The surface we are looking at is a patchwork of strands, loops and helices, with aromatic rings and prolines in the middle and charged side chains around the edges. It belongs to a putative pyridoxamine 5'-phosphate oxidase domain protein from a Rhodospirillaceae bacterium, and a three-helix minibinder of 93 residues covers it. Every structure and every effect on binding here is predicted by computation, not measured.

Here is the target: MPDSDQSVTPGAMSETQLMKFLARGEVCRVSCLDDDGWPYAAPVWHAYEDGGLYLVGREEARWAHYMSRNPQVFACIDTVVEPNKVLIKGLAEIIETPNIGGKWVPIARRMATRYLGPDGPTYLEPTMNDPRWLIFIRPESIKTWTGNFSRLQ

And here is the starting binder: GLKIDLNNVTPEDAWKIEDYYRKRRNEAKTKEAKRAVKREKFKLQFKILVKMEVKHADKNGDGKISREEYEEIVARLNRAMYAIYLNDLLDDD

Modelled complex:
Amino acid sequence: MPDSDQSVTPGAMSETQLMKFLARGEVCRVSCLDDDGWPYAAPVWHAYEDGGLYLVGREEARWAHYMSRNPQVFACIDTVVEPNKVLIKGLAEIIETPNIGGKWVPIARRMATRYLGPDGPTYLEPTMNDPRWLIFIRPESIKTWTGNFSRLQ
Amino acid sequence: GLKIDLNNVTPEDAWKIEDYYRKRRNEAKTKEAKRAVKREKFKLQFKILVKMEVKHADKNGDGKISREEYEEIVARLNRAMYAIYLNDLLDDD
Repeated sequence: MPDSDQSVTPGAMSETQLMKFLARGEVCRVSCLDDDGWPYAAPVWHAYEDGGLYLVGREEARWAHYMSRNPQVFACIDTVVEPNKVLIKGLAEIIETPNIGGKWVPIARRMATRYLGPDGPTYLEPTMNDPRWLIFIRPESIKTWTGNFSRLQ
Repeated sequence: GLKIDLNNVTPEDAWKIEDYYRKRRNEAKTKEAKRAVKREKFKLQFKILVKMEVKHADKNGDGKISREEYEEIVARLNRAMYAIYLNDLLDDD
């Protein structure tokens, strides 16, 4: 039985717990710095693979443009009903500038399944002719929490 | 215009939906009109995804899922699509 069991001991996530939580498709709140140095934040889909977060963005996405100019980013992925929190400080790497048919496509399909369910790729397929960024956030640090506060000792 | 059987949505229907709303969005003359077209599209697609996920969750084929299962599908899809929809709305100029 995976970590969906509510008997989880509260505290920092093990590696197994982290991987399972990040595979669930919780919305990521990513923040970056705009051109004036102000924080900018957006809710985004993510794919945690290769030791970091992939993001796929519309050509016009402000957060992608900001990340292309300042790679310092912070991501928060959490749930409140069943307490889980993942905080990632990292650096954005532009894997691909906006393009059609690039490496972002299979990642976007996996995202669609994770966030929308088994029929998610059907939802996204007609949009594959719109250009997308592929951005990878390489973590500098990852801080985590899992478990209900009612079970604290 | 757009004729889709919501009880039997096919991959070809997903393409028809995208083409229809892309045309309408390109024809809209104001920022407000373009947003209205996007809202209409997302409302339809949300309805479709709910119906498809309900069918997928009905593994016993009895035509029923619990209220809790339905509410979980709706909540998950709301959160997932909210991330897409809000970014489109805020970034559309």

The binder's first helix lies by the target's Glu125 and Pro126, and its second by Leu116 and Tyr123. Its third runs past the target's Trp45 and Pro43 toward Arg58. At each step we mutate the binder and compare the result with the reference, the best design so far.

We begin with alanine in place of Lys16 and glutamine in place of Ile84, and computed binding goes up. Position 16 has no lasting contact with the target in either form, while Gln84 rests against the target's Trp45 just as isoleucine does. The contacts don't explain the gain, and neither mutation can claim it alone. This design becomes the reference.

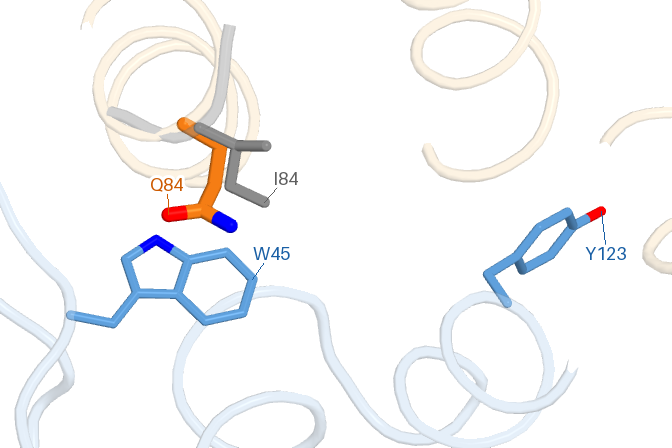
Glutamine in place of Ile84 near the target's Trp45 and Tyr123, with the old side chain gray, the new one orange and target residues blue. Here and below, any dashes link polar atoms that lie close in one sampled model; a bond that most other predictions lack is treated as absent in the text.

Next come glutamine in place of Ala80 and arginine in place of Asp91. The design ranks far lower, and its position on the target becomes uncertain. In the reference, Ala80 lies against the target's Tyr115 and makes a backbone hydrogen bond to Trp45, while Asp91 forms a salt bridge with the target's Arg58. Crowding at one site and charge repulsion at the other are both plausible.

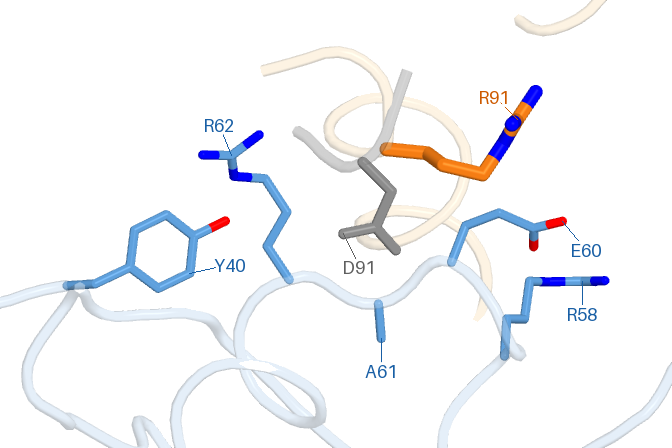
Arginine in place of Asp91, with the target's Tyr40, Arg58, Glu60, Ala61 and Arg62.

With tyrosine in place of Leu77, computed binding goes down sharply. Tyrosine keeps leucine's contact with the target's Leu116 and even adds a hydrogen bond to its backbone. But the binder's His56, Gln84 and Leu90 lose contacts with the target, while others form elsewhere. The larger ring seems to shift how the whole binder sits, at a cost the new bonds do not repay.

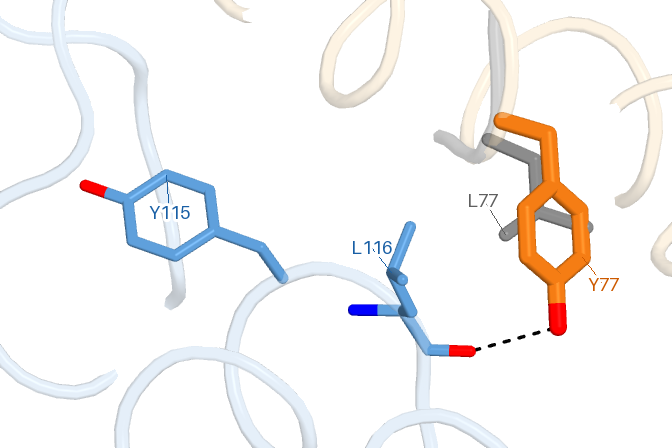
Tyrosine in place of Leu77, beside the target's Tyr115 and Leu116.

Now take glutamine in place of Ala80 with glutamate in place of Asp91. The calculation strongly disfavors the pair. Gln80 keeps alanine's bond to the target's Trp45 and contact with Tyr115, and adds a hydrogen bond to the Gly25 backbone. Glu91, however, only grazes the target's Glu60, giving up the Arg58 salt bridge and a hydrogen bond to the Arg62 backbone. Keeping the charge does not keep the contacts, though Gln80 may share the blame.

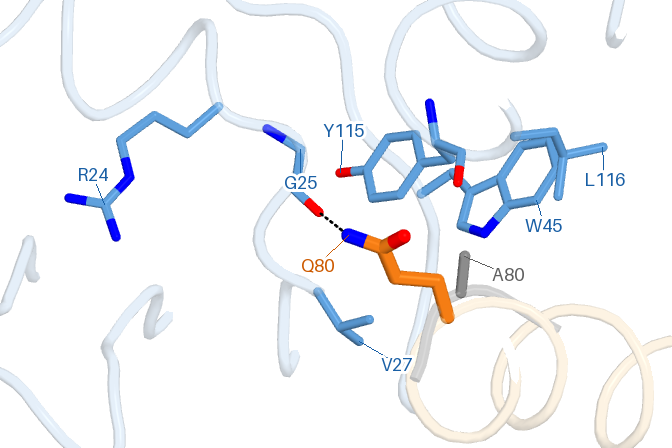
Glutamine in place of Ala80, among the target's Arg24, Gly25, Val27, Trp45, Tyr115 and Leu116.

Alanine in place of Leu49, together with serine in place of Asp92, ranks lower. Leucine spans the target's Leu116 and Tyr123, whereas alanine hardly reaches the tyrosine. Position 92 makes no regular contact before or after, so the likelier cause is the loss of hydrophobic packing at 49.

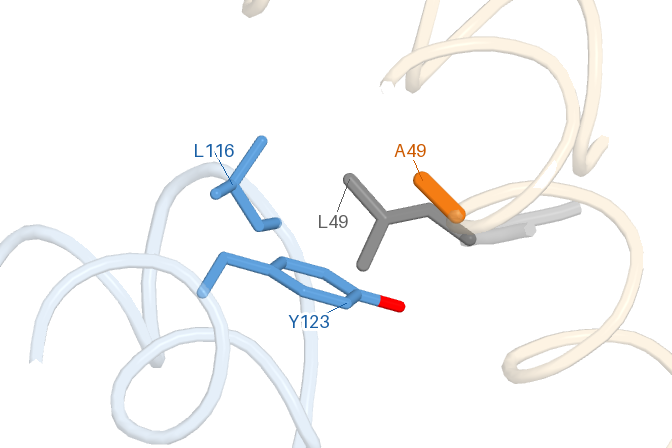
Alanine in place of Leu49, with the target's Leu116 and Tyr123.

We try serine in place of Ala80 and methionine in place of Asn87, and computed binding goes down. Serine preserves alanine's contacts and adds a hydrogen bond to the backbone of the target's Tyr115. Methionine lies against the target's Val44 and Trp63, but cannot replace asparagine's hydrogen bonds to Trp63 and the Pro43 backbone. Trading those directional bonds for greasy contact may be what costs.

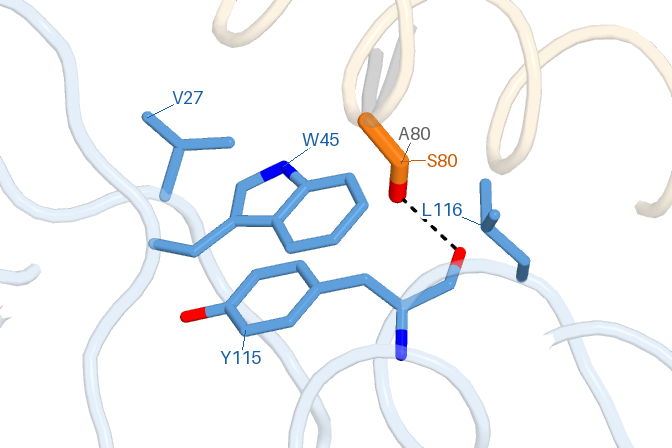
Serine in place of Ala80, near the target's Val27, Trp45, Tyr115 and Leu116.

Isoleucine in place of Glu18 and phenylalanine in place of Gln84 give a design that ranks far lower. The calculation cannot place it reliably, so there are no new contacts to read. In the reference, Glu18 leans on the target's Pro126 and Gln84 on Trp45. Both replacements are hydrophobic and less flexible, and either could be a poor fit.

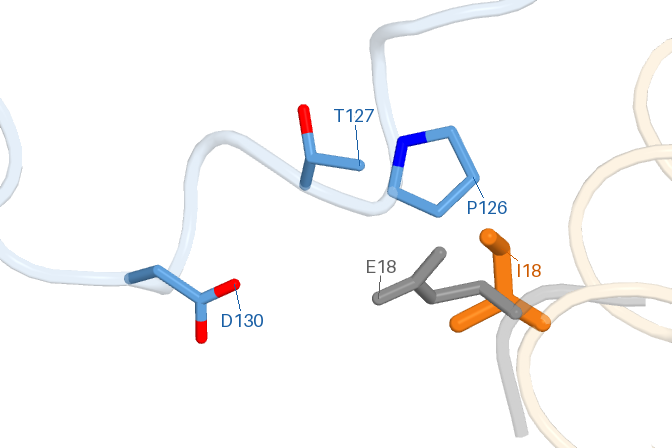
Isoleucine in place of Glu18, with the target's Pro126, Thr127 and Asp130.

Then we have phenylalanine in place of Trp15 and arginine in place of Glu53, a pair the calculation favors. The smaller ring covers the target's Glu125 and Pro126, as tryptophan does. Arg53 settles against the target's Gly117, which glutamate only brushes. Elsewhere the binder's Ala14 gains the target's Thr122, Glu18 gains Thr127, and Arg76 bonds to the Arg24 backbone, suggesting a snugger fit overall. Both mutations go into the reference.

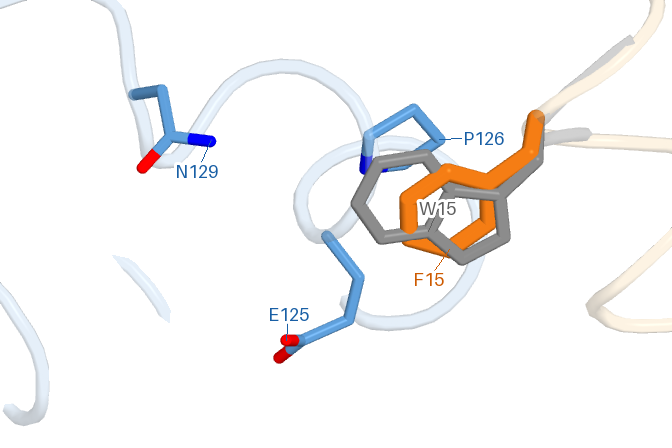
Phenylalanine in place of Trp15, beside the target's Glu125, Pro126 and Asn129.

Put glutamine in place of Glu18 and valine in place of His56, and computed binding goes down a long way. Gln18 keeps the target's Pro126 but lets go of Thr127. Val56 loses both of histidine's interactions, packing with the target's Pro118 and a hydrogen bond to Asp119. The salt bridge from the binder's Arg22 to the target's Asp130 also disappears. Removing an acid near Asp130 might sound helpful, but these losses appear to outweigh any relief.

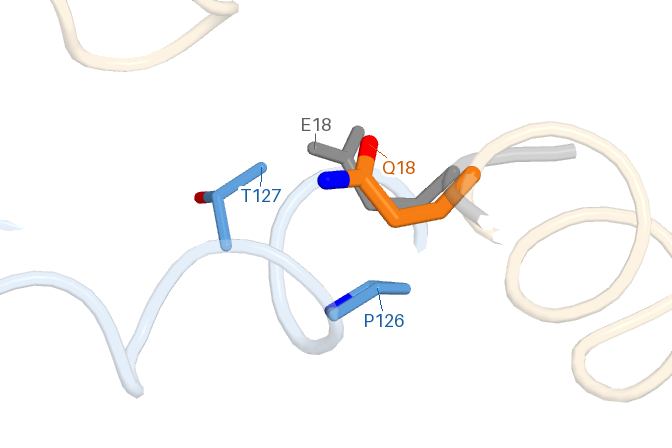
Glutamine in place of Glu18, with the target's Pro126 and Thr127.

The next step has isoleucine in place of both Phe15 and Arg53. It is heavily disfavored by the calculation, which finds no dependable arrangement of the complex. The reference's contacts at these positions are with the target's Glu125, Pro126 and Gly117. Flat rings stack well on proline, and a branched side chain may be a poor substitute, though we cannot separate the two mutations.

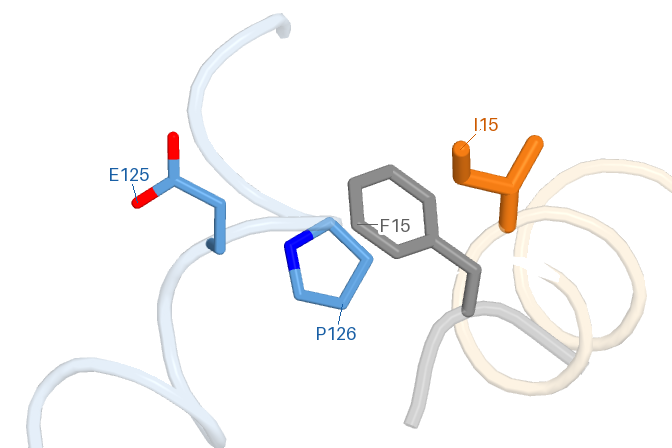
Isoleucine in place of Phe15, with the target's Glu125 and Pro126.

Lysine in place of Arg22, with isoleucine in place of Leu49, ranks lower. Ile49 still touches the target's Leu116 and Tyr123. Lys22, though, scarcely meets the target's Asp130, where arginine makes a salt bridge. Arginine's longer reach and forked tip may matter here, as may the changed branching at 49.

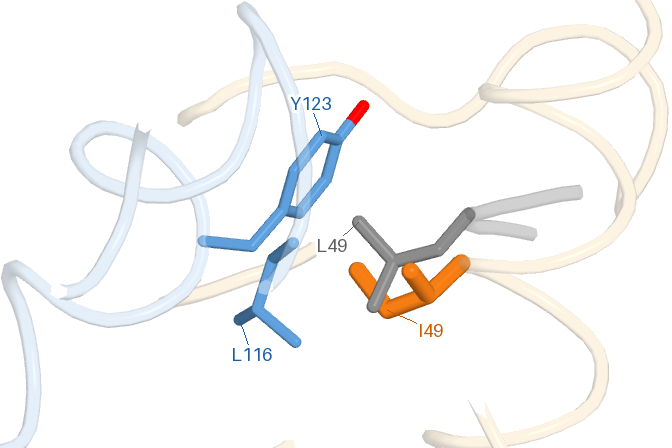
Isoleucine in place of Leu49, against the target's Leu116 and Tyr123.

Computed binding goes down with leucine in place of Glu18 and glutamate in place of Asp88. Leu18 holds the target's Pro126 but loses Thr127. Glu88 still lies against the target's Arg58, but without aspartate's salt bridge. One extra carbon is apparently enough to misplace the charge, although either loss could account for the result.

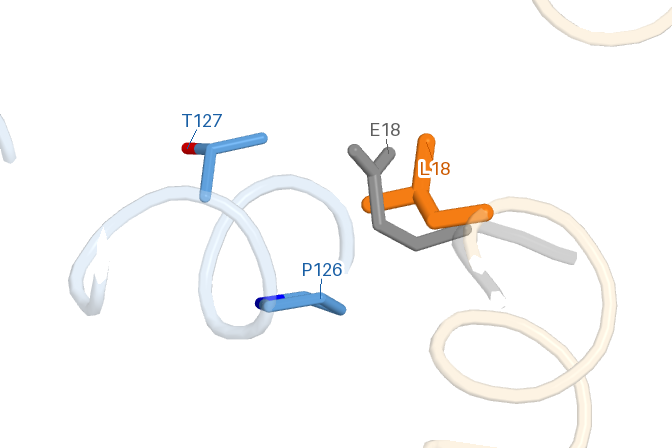
Leucine in place of Glu18, with the target's Pro126 and Thr127.

With arginine in place of Gln84 and glutamate in place of Asp93, computed binding is essentially unchanged. Arginine lies against the target's Trp45 as glutamine does, and the binder's terminal residue loses its backbone hydrogen bond to the target's Arg62. Position 84 seems to tolerate a long, flexible polar side chain. The reference stays as it is.

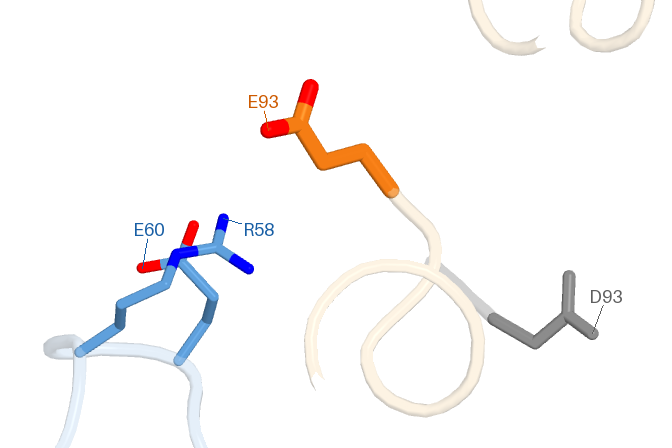
Glutamate in place of Asp93 near the target's Arg58 and Glu60, with the old binder laid onto the new pose.

Aspartate in place of Arg53 ranks about level with the reference. It gives up arginine's contact with the target's Gly117 and only skims the stretch from Leu116 to Pro118. Since reversing the charge matters so little, Phe15 may be the more important half of the earlier pair. We keep the arginine.

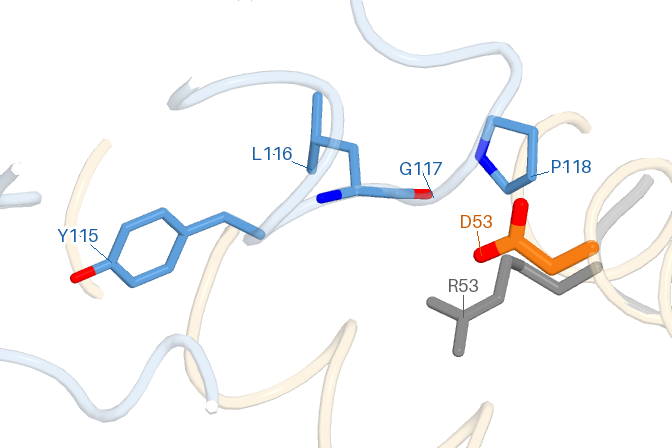
Aspartate in place of Arg53, by the target's Tyr115, Leu116, Gly117 and Pro118.

Consider lysine in place of Phe15 and alanine in place of His56. The calculation disfavors this design. Lysine loses the target's Glu125, despite their opposite charges, and makes only glancing contact with Pro126. Alanine reaches neither Pro118 nor Asp119 on the target. Two rings have been taken off two prolines, and both losses may count.

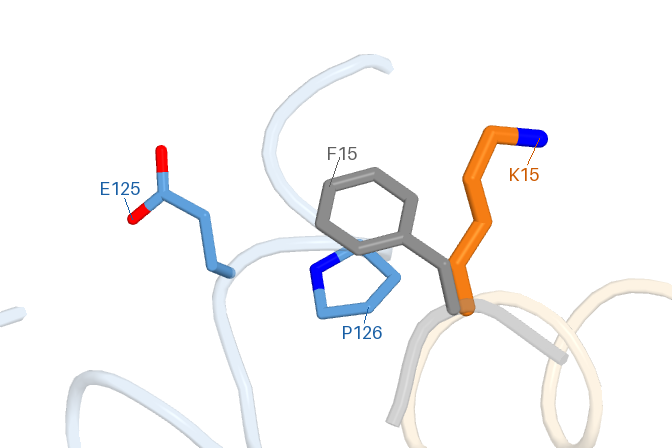
Lysine in place of Phe15, with the target's Glu125 and Pro126.

Here is glutamate in place of Leu90, and computed binding goes up. Leucine touches the target's Ala42. Glutamate instead hydrogen-bonds to Tyr40, lies against both Tyr40 and Arg62, and makes a backbone hydrogen bond to Arg62. Next door, the binder's Asp91 switches its salt bridge from the target's Arg58 to Arg62. An acid seems well suited to this corner, with its hydroxyl group and positive charges. The mutation is made alone, so it earns the credit, and it joins the reference.

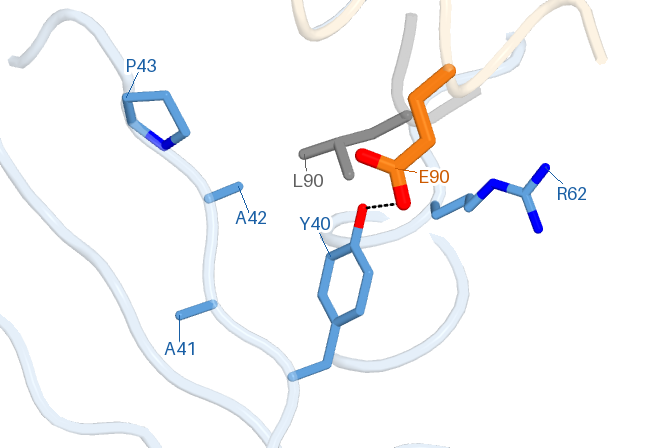
Glutamate in place of Leu90, among the target's Tyr40, Ala41, Ala42, Pro43 and Arg62.

For lysine in place of Glu18 and methionine in place of Arg76, the design ranks lower. Lys18 does form a salt bridge with the target's Asp130, but the binder's Arg22 loses its own, and the contact with the target's Thr127 goes too. Met76 gives up arginine's salt bridge to the target's Glu26 and hydrogen bond to the Arg24 backbone, and merely brushes Tyr115. The new ion pair seems only to replace an old one, leaving the other losses uncovered.

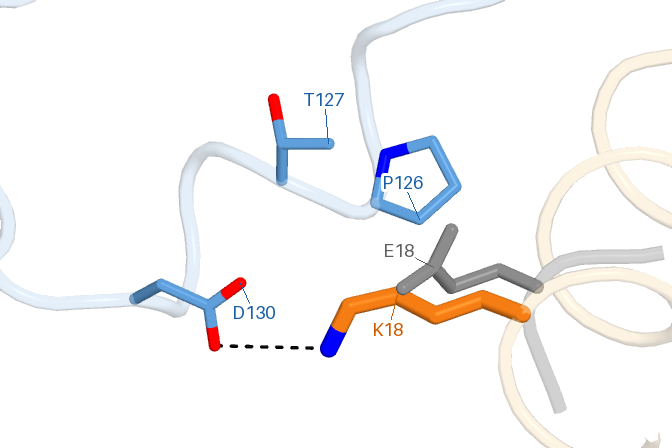
Lysine in place of Glu18, with the target's Pro126, Thr127 and Asp130.

Alanine in place of Val9 leaves computed binding about where it is. This loop position is only at the fringe of the target's Tyr123 with either side chain, so there is probably little to lose. The reference keeps valine.

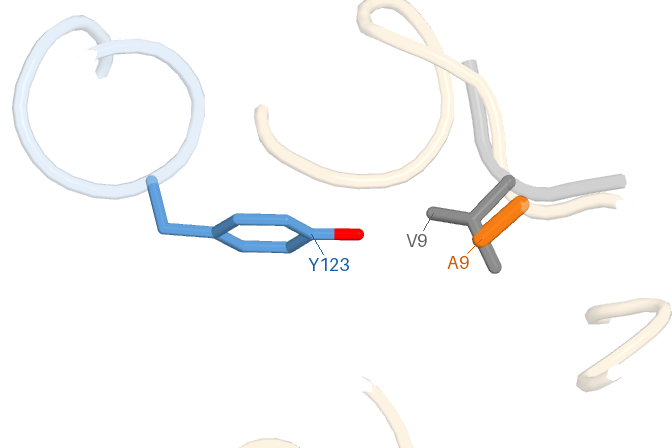
Alanine in place of Val9, near the target's Tyr123.

The best design overall is therefore the one that introduces Glu90, and it also carries Phe15, Ala16, Arg53 and Gln84. It ranks far higher than the starting binder, and its interface is predicted with confidence.

Its sequence is: GLKIDLNNVTPEDAFAIEDYYRKRRNEAKTKEAKRAVKREKFKLQFKILVKMRVKHADKNGDGKISREEYEEIVARLNRAMYAQYLNDLEDDD

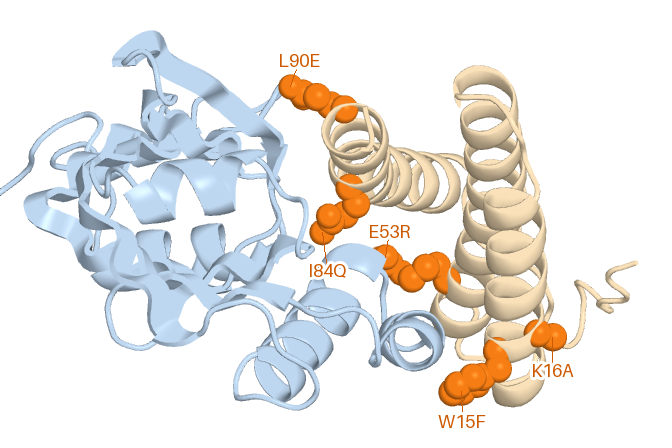
The whole final complex, with the target pale blue, the binder pale orange and the side chains that differ from the start as orange spheres.

So what does this target want? Much of the evidence comes from paired mutations, so the roles of single positions are inferences. On the binder's first helix, the predictions favor an aromatic ring at 15 over the target's Pro126, and arginine at 22 for Asp130. They also favor keeping Glu18, despite the like charge nearby, since every design that replaces it ranks lower.

In the middle, they favor leucines at binder positions 49 and 77 against the target's Leu116, histidine at 56 for Pro118 and Asp119, and a small alanine at 80 by Trp45 and Tyr115. The rest of the third helix is largely polar: Arg76 for the target's Glu26, Asn87 for the Pro43 backbone, and Asp88, Glu90 and Asp91 facing Arg58, Tyr40 and Arg62. Glutamate at 90 is the one gain traced to a single mutation.

Binder positions 9, 53, 84 and 93 allow some freedom. The predictions argue against added bulk at 77 or 80, shrinking 49 or 56, and lengthening the aspartates at 88 and 91. They also argue against judging a mutation by one new hydrogen bond or salt bridge, because several designs gain one and still rank lower.